# A nanobody against a Photobacterium EF-hand domain-containing protein

The target is an EF-hand domain-containing protein from Photobacterium, possibly a single domain of it.

Target sequence: MAIYHDKFIEAKVVQQGKVSSGDIMGAFPLDLKRANEILKFYSVKNTGSIEYSDIEHLYKQTDSFRPLYHNCDPDEVIKAIGLLFK

Starting nanobody, numbered sequentially along the chain: QVQLQESGGGLVQAGDSLRLSCTTSGSGLYYYAIGWFRQAPGEEREFGASITYGGRTNYADSVKGRFTISRDNAKNTVYLQMNSLKAEDTAVYYCAAREYGRSNRPEDYEYWGQGTQVTVSS

Here is the predicted structure of the unmutated complex.
Amino acid sequence: MAIYHDKFIEAKVVQQGKVSSGDIMGAFPLDLKRANEILKFYSVKNTGSIEYSDIEHLYKQTDSFRPLYHNCDPDEVIKAIGLLFK
Amino acid sequence: QVQLQESGGGLVQAGDSLRLSCTTSGSGLYYYAIGWFRQAPGEEREFGASITYGGRTNYADSVKGRFTISRDNAKNTVYLQMNSLKAEDTAVYYCAAREYGRSNRPEDYEYWGQGTQVTVSS
């Protein structure tokens, strides 16, 4: 389960430079508290790669971003998650 | 396996603007930042600007405020808008690709275009 969350986060970050709790809740059947925990856990696991913006209320890619799963196609990841959790 | 091709170079007058294009192709483009470098005769390649697939930019101090890097991911094209051009901007301009987590030093860029000449006359 955690690997699907992490891959989704990276897919959104490499595609759009940011990821929100709304993105997580749109992709997975979970609440805001859990979405925030998932994002925080990724940010700690991949330290420095994303940081929270108090102004935009989301996580943004940093200059230190280094994906954990760089062999994944972001479009295919999002498509697969949509099929698994819709 | 990223391929890059520059276009848009030419001869312009000091004070003019010019937009360079870098058309990208290949696999895994999501995982590469694209940078623009320049090289004057007898000099080392100098970093100008970079952009991630998601739009995060970085600029060298020498071009801040005059150059703007942007991209259109639908066209797989990265642009360098160069304003208020000076004679010292005369160089061959290269686009190049690096993986995230690498530096903006030329040694950390794995794939390179062939270059496009920009000449700024006084």

All structures and binding effects described here come from computation rather than measurement.

## Contacts across the binding loops

The first mutant swaps the binder's tyrosine 53 to phenylalanine and tyrosine 100 to methionine. Tyr53, in CDR2, rests against the target's Gln15, while Tyr100, in CDR3, lies on its Phe65 and Pro67. Predicted binding is stronger, and the mutant becomes the incumbent, the design on which further swaps are made. Phe53 keeps Gln15, Met100 keeps Phe65, and the binder's Gly54 gains a backbone hydrogen bond to the target's Val14. Flexible methionine may let the loops settle closer, though neither swap can be credited alone.

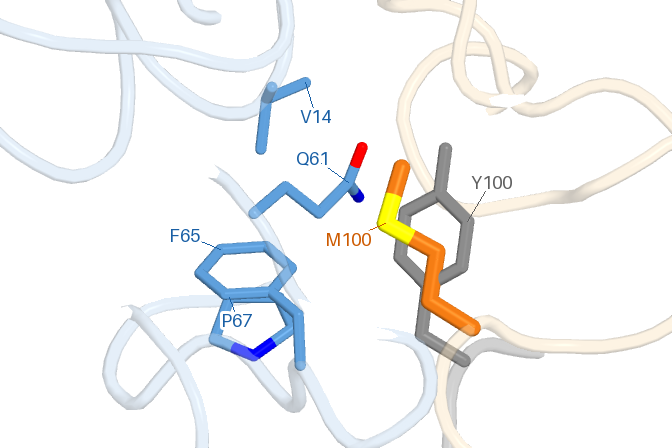
Tyrosine 100 to methionine near Val14, Phe65 and Pro67, with the old side chain grey, the new one orange and target residues blue. Here and below, any dashes link polar atoms that lie close in one sampled model; some don't hold up in repeat predictions, and the text doesn't count them.

The next mutant changes tyrosine 31 to aspartate and glycine 101 to tyrosine. In CDR1, Tyr31 touches the target's Val14, Pro67, His70 and Cys72, hydrogen-bonding to the Cys72 backbone; in CDR3, Gly101 bonds backbone to backbone with Phe65. The modelled interface deteriorates sharply, and no reliable placement emerges. A charge on a partly nonpolar patch, or bulk at a close backbone contact, could be responsible.

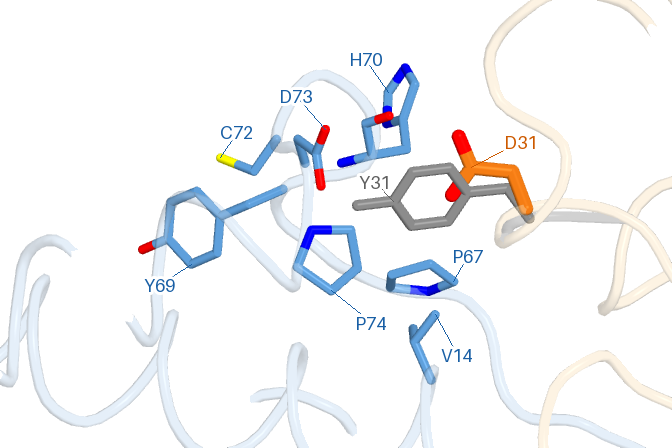
Tyrosine 31 to aspartate, laid onto the earlier design's pose, near the target's Val14, Pro67, His70 and Cys72.

Two CDR2 swaps follow, glycine 54 to serine and asparagine 58 to leucine. Gly54 holds the backbone of the target's Val14, and Asn58 hydrogen-bonds to its Asp63. The pair is predicted to be harmful, and the binding position becomes uncertain. Leucine cannot donate a side-chain hydrogen bond to a carboxylate, and serine may crowd the backbone contact.

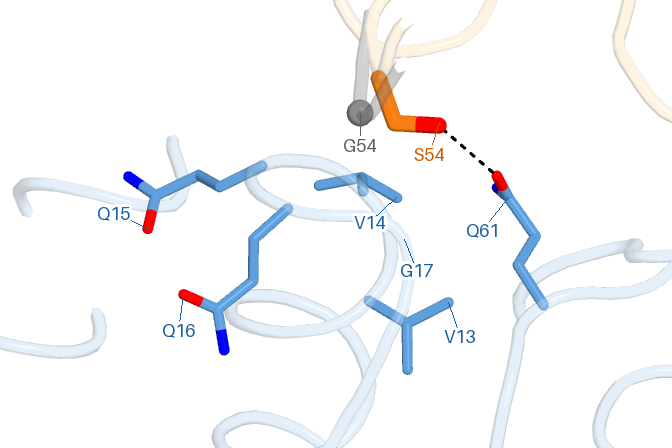
Glycine 54 to serine beside the target's Val14, Gln15 and Gln16.

Threonine 52 to asparagine is combined with glycine 101 to serine. The binder's Thr52 both touches and hydrogen-bonds to the target's Gln61, while Gly101 pairs with the Phe65 backbone. Predicted binding is greatly reduced, with no dependable pose. Both replacements are small and polar, so local shape may matter more here than the ability to hydrogen-bond.

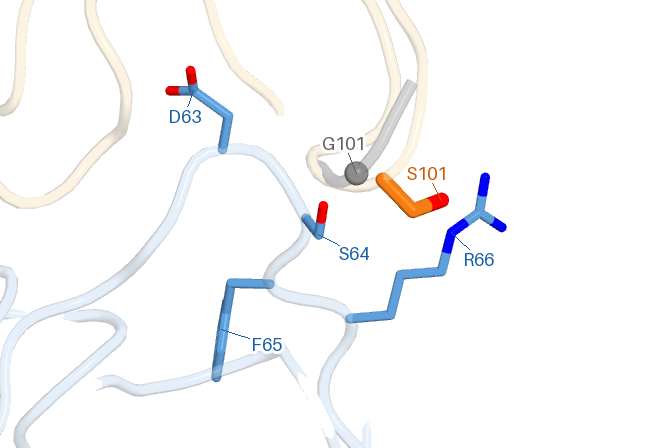
Glycine 101 to serine, laid onto the earlier design's pose, near the target's Asp63, Phe65 and Arg66.

## The target segment from Gln61 to Arg66

Threonine 52 to methionine, made alone, again replaces the CDR2 hydroxyl bonded to the target's Gln61. The modelled interface improves, and this mutant is the new incumbent. Met52 lies against both Gln61 and Asp63, suggesting that its longer reach is worth more than the lost hydrogen bond. Elsewhere, the binder's Tyr30 gains contact with Gln15 and Asp75 and its Tyr31 with Pro74, while the Gly54 bond to Val14 lapses.

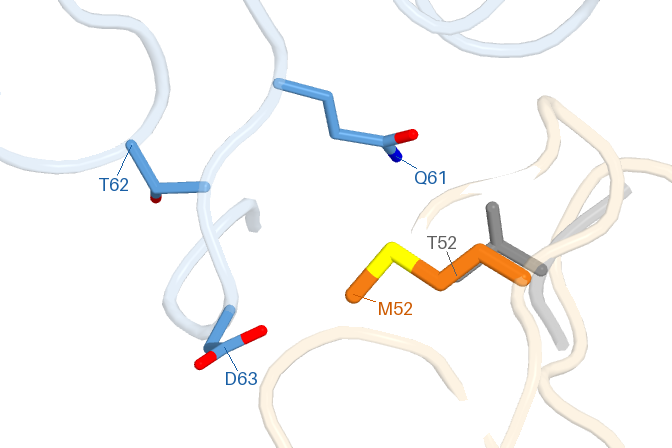
Threonine 52 to methionine beside the target's Gln61, Thr62 and Asp63.

Arginine 102 to tyrosine alters a CDR3 residue with no consistent target contact. The mutant is inferior by the score. Tyr102 does meet the target's Asp63, through packing and a backbone hydrogen bond, but the binder's Gly101 loses its bond to Phe65 and its Tyr30 leaves Asp75. The new contact seems to come at the expense of existing ones.

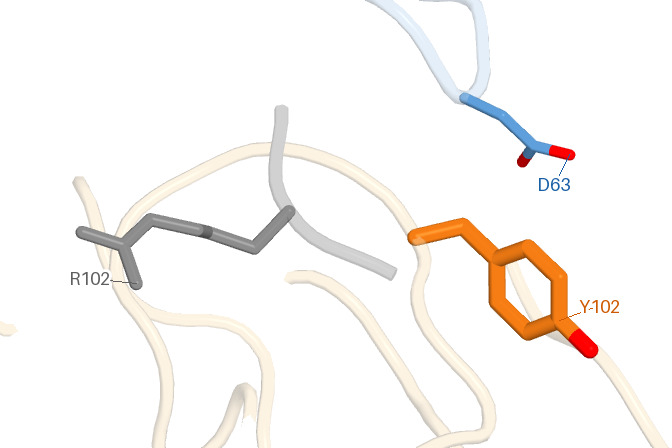
Arginine 102 to tyrosine near the target's Asp63, with the old binder laid onto the new pose.

Another mutant takes phenylalanine 53 to serine and glycine 101 to glutamate, at the binder's contacts with the target's Gln15 and the Phe65 backbone. Predicted binding is much weaker, and the nanobody has no well-defined position. Serine probably covers Gln15 poorly, while glutamate adds bulk and charge where the backbones meet.

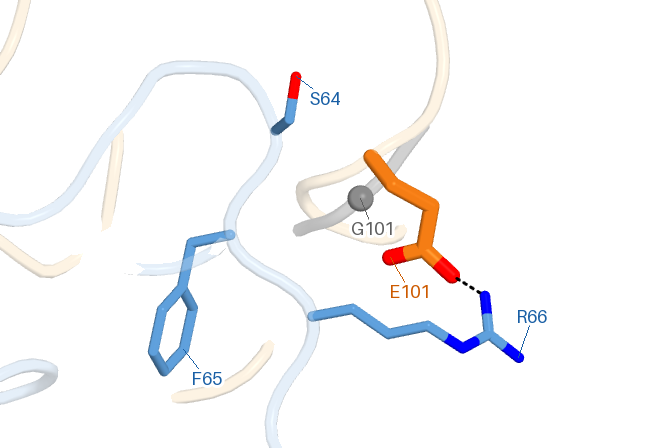
Glycine 101 to glutamate near the target's Ser64, Phe65 and Arg66.

Glycine 101 to glutamate is then paired with methionine 100 to tyrosine. Met100 now touches the target's Val14 as well as Phe65, next to the Gly101 backbone bond. This combination is predicted to be very harmful and yields no trustworthy pose. Since the starting design accommodates Tyr100, Glu101 is the likelier cause.

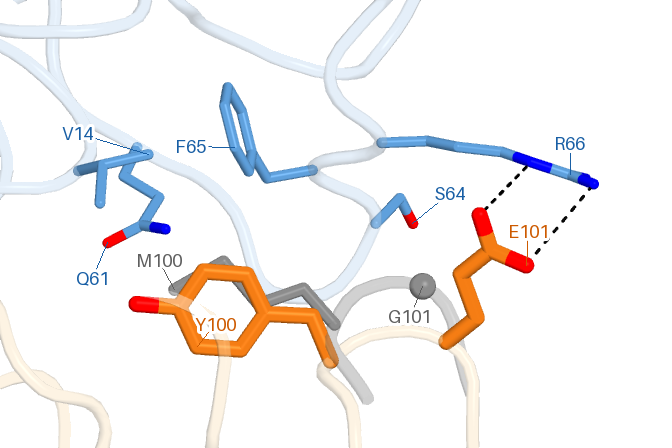
Methionine 100 to tyrosine and glycine 101 to glutamate near the target's Val14, Phe65 and Arg66.

## CDR1 and the tip of CDR2

Tyrosine 31 to asparagine comes together with phenylalanine 53 to tyrosine. Tyr31 spreads over the target's Val14, Pro67, His70 and Pro74 and bonds to the Cys72 backbone; Phe53 touches Gln15. The mutant is superior by the score and takes over as incumbent. Asn31 hydrogen-bonds to the target's Asn71, and the restored Tyr53 covers both Val14 and Gln15. The binder's Tyr30 gives up Val14, Gln15 and its bond to Asp75 for Asn71, Cys72 and Asp73. A smaller residue 31 may let CDR1 reseat on this loop, although the swaps are not tested separately.

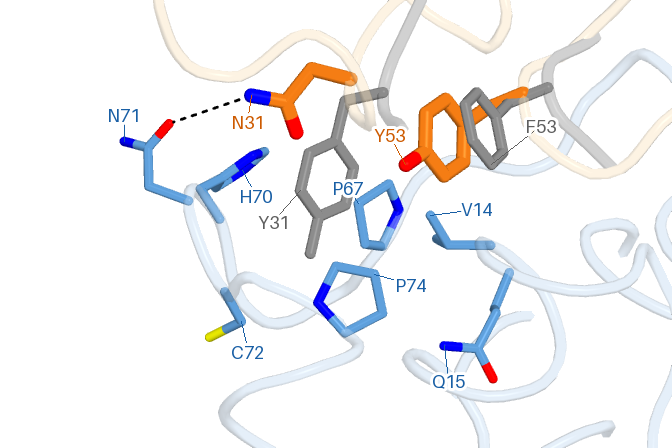
Tyrosine 31 to asparagine and phenylalanine 53 to tyrosine near the target's Val14, Gln15, Asn71 and Cys72.

Glycine 54 to leucine is made by itself, in an incumbent whose Gly54 once more bonds to the backbone of the target's Val14. The modelled interface deteriorates severely, leaving no credible docking position. So close an approach probably leaves little room for a side chain, or needs a backbone conformation that glycine adopts most easily.

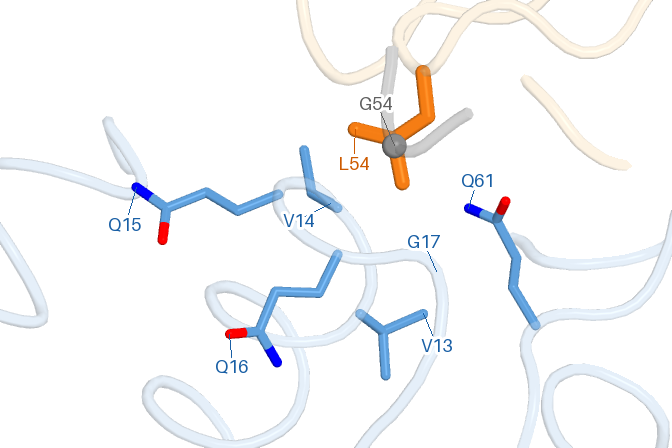
Glycine 54 to leucine beside the target's Val14, Gln15 and Gln16.

## The CDR2 side chains facing Asp63

Arginine 56 to glycine removes a binder side chain that hydrogen-bonds to the target's Gln61 backbone, leans on Thr62 and forms a salt bridge with Asp63. Predicted binding is reduced. Gly56 makes no lasting contact, which suggests that arginine's reach and positive charge are useful on this acidic stretch.

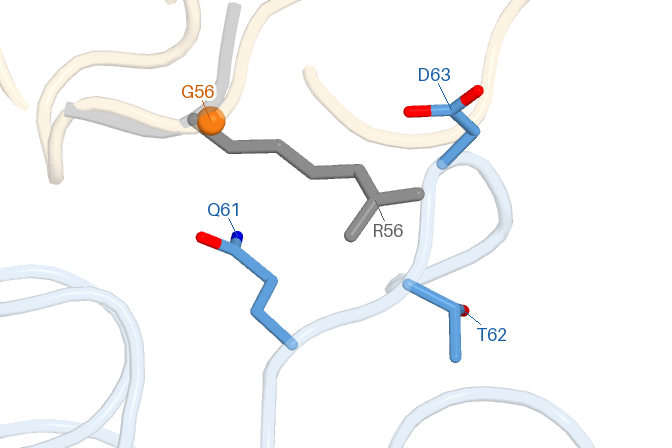
Arginine 56 to glycine opposite the target's Gln61, Thr62 and Asp63.

Arginine 56 to asparagine changes that same contact, alongside arginine 102 to tryptophan, where the binder's Arg102 now sits near the like charge of the target's Arg66. The mutant is far inferior by the score and cannot be placed with confidence. Asparagine is too short and uncharged to reproduce the salt bridge, and a bulky indole may disturb CDR3, outweighing any relief of repulsion.

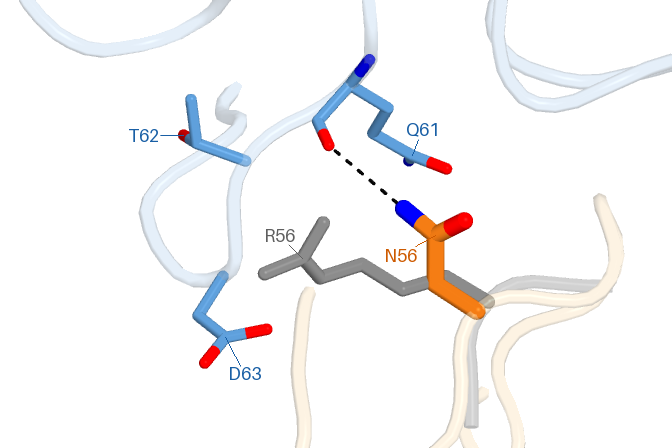
Arginine 56 to asparagine opposite the target's Gln61, Thr62 and Asp63.

Methionine 52 to asparagine replaces the binder side chain lying along the target's Gln61 and Asp63. Predicted binding is far weaker, with the pose unresolved. A short amide presumably supplies neither methionine's extended packing nor the particular hydrogen-bond geometry of threonine. This swap could also account for the earlier result with Asn52 and Ser101.

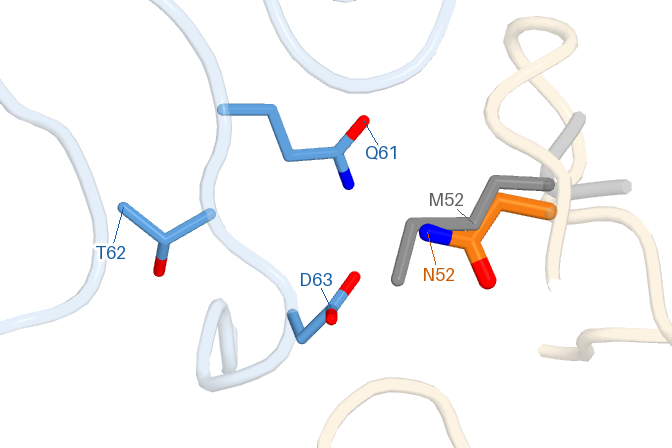
Methionine 52 to asparagine beside the target's Gln61, Thr62 and Asp63.

## The Val14 patch and its surroundings

Tyrosine 30 to valine is joined by glycine 54 to threonine. The binder's Tyr30 covers the target from Asn71 to Pro74, and Gly54 bonds to Val14. The swaps are predicted to be strongly harmful, and no convincing complex forms. Valine offers much less surface than the ring, but crowding at position 54 might suffice as an explanation.

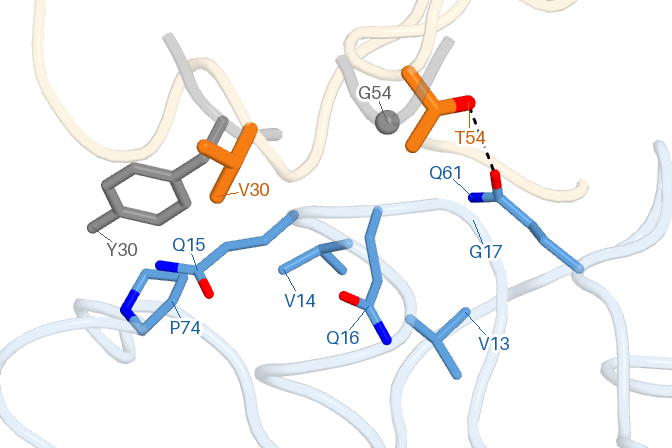
Tyrosine 30 to valine and glycine 54 to threonine near the target's Val14, Gln15 and Pro74.

One mutant replaces both glycines, with glycine 54 to glutamine and glycine 101 to alanine. Gly54 has its Val14 bond, whereas Gly101 now only grazes the target's Asp63, Phe65 and Arg66. Predicted binding drops steeply, and the placement is unreliable. This fits a need for glycine at 54, leaving the cost of Ala101 unknown.

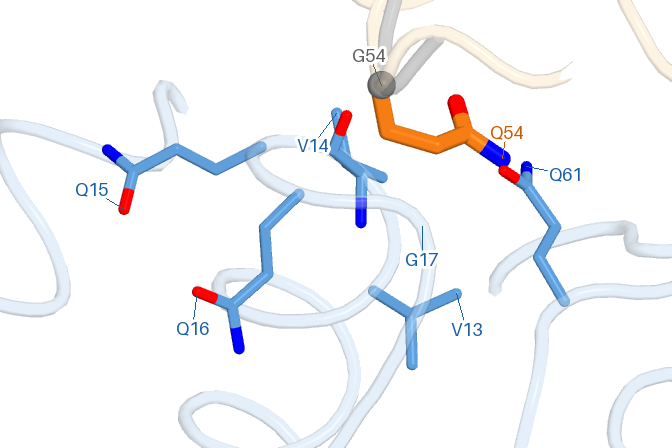
Glycine 54 to glutamine, laid onto the earlier design's pose, beside the target's Val14, Gln15 and Gln16.

Tyrosine 53 to arginine accompanies arginine 102 to glutamine. The Tyr53 ring covers the target's Val14 and Gln15, and Arg102 neighbours its Arg66. The modelled interface deteriorates greatly, without a settled pose. A charged, flexible chain is probably a poor substitute for a ring against valine, though Gln102 may contribute.

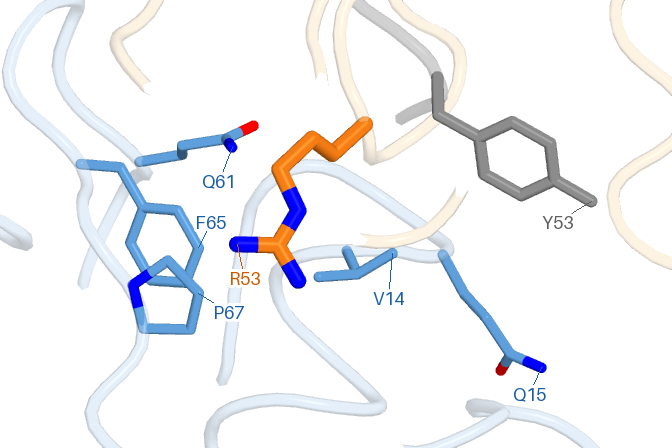
Tyrosine 53 to arginine near the target's Val14, Gln15 and Phe65.

## CDR2 along Gln61

Methionine 52 to isoleucine keeps a nonpolar binder residue against the target's Gln61 and Asp63. Predicted binding is much reduced, and the pose is in doubt. Hydrophobicity alone therefore seems insufficient: isoleucine lacks both methionine's slender reach and the hydroxyl of threonine, which is similarly branched.

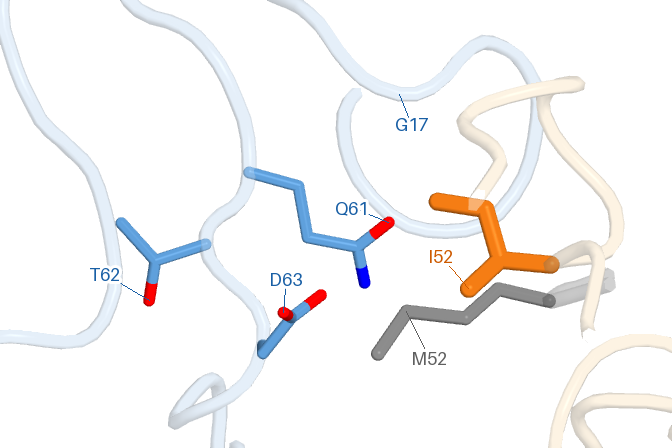
Methionine 52 to isoleucine near the target's Gly17, Gln61 and Asp63.

Arginine 56 to glutamine is combined with asparagine 58 to lysine. Both original residues engage the target's Asp63, and Arg56 also reaches Gln61 and Thr62. The mutant is inferior by the score. Gln56 touches Gln61 and hydrogen-bonds to the backbone of the target's Gly17, while Lys58 takes over the salt bridge to Asp63. Relocating the charge apparently does not replace arginine and asparagine holding that carboxylate together.

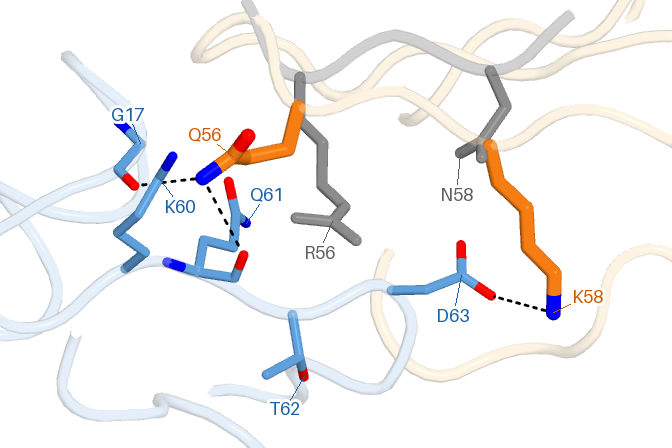
Arginine 56 to glutamine and asparagine 58 to lysine near the target's Gly17, Gln61 and Asp63.

## What the target asks of a binder

The best design overall carries tyrosine 31 to asparagine, threonine 52 to methionine and tyrosine 100 to methionine, with position 53 back at tyrosine. Its predicted binding is far stronger than that of the start, and its modelled interface is of moderate confidence.

Final sequence: QVQLQESGGGLVQAGDSLRLSCTTSGSGLYNYAIGWFRQAPGEEREFGASIMYGGRTNYADSVKGRFTISRDNAKNTVYLQMNSLKAEDTAVYYCAAREMGRSNRPEDYEYWGQGTQVTVSS

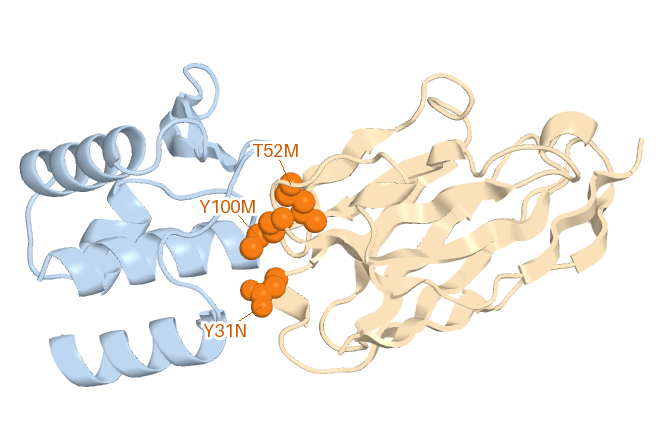
The whole final complex, with the target pale blue, the binder pale orange and side chains that differ from the start as orange spheres.

The predictions favour an interface centred on CDR2, where single swaps give the clearest evidence. Position 52 does best with a long, unbranched methionine along the target's Gln61 and Asp63. Position 54 calls for glycine against the Val14 backbone, and position 56 for arginine reaching Asp63.

Paired swaps suggest the rest: an aromatic ring at 53 over the target's Val14 and Gln15, a hydrogen-bond donor such as Asn58 facing Asp63, and flexible Met100 against Val14, Phe65 and Pro67. In CDR1, the broad ring of Tyr30 and the small, neutral Asn31 suit the target's Asn71 to Pro74 stretch.

The predictions argue against asparagine or isoleucine at 52, any of the tested side chains at 54, and giving up Arg56. Gly101 is safest left in place, since every mutant that alters it fares far worse, although it is never changed alone. Even Arg102, despite lying near the target's Arg66, is not bettered in any mutant that replaces it.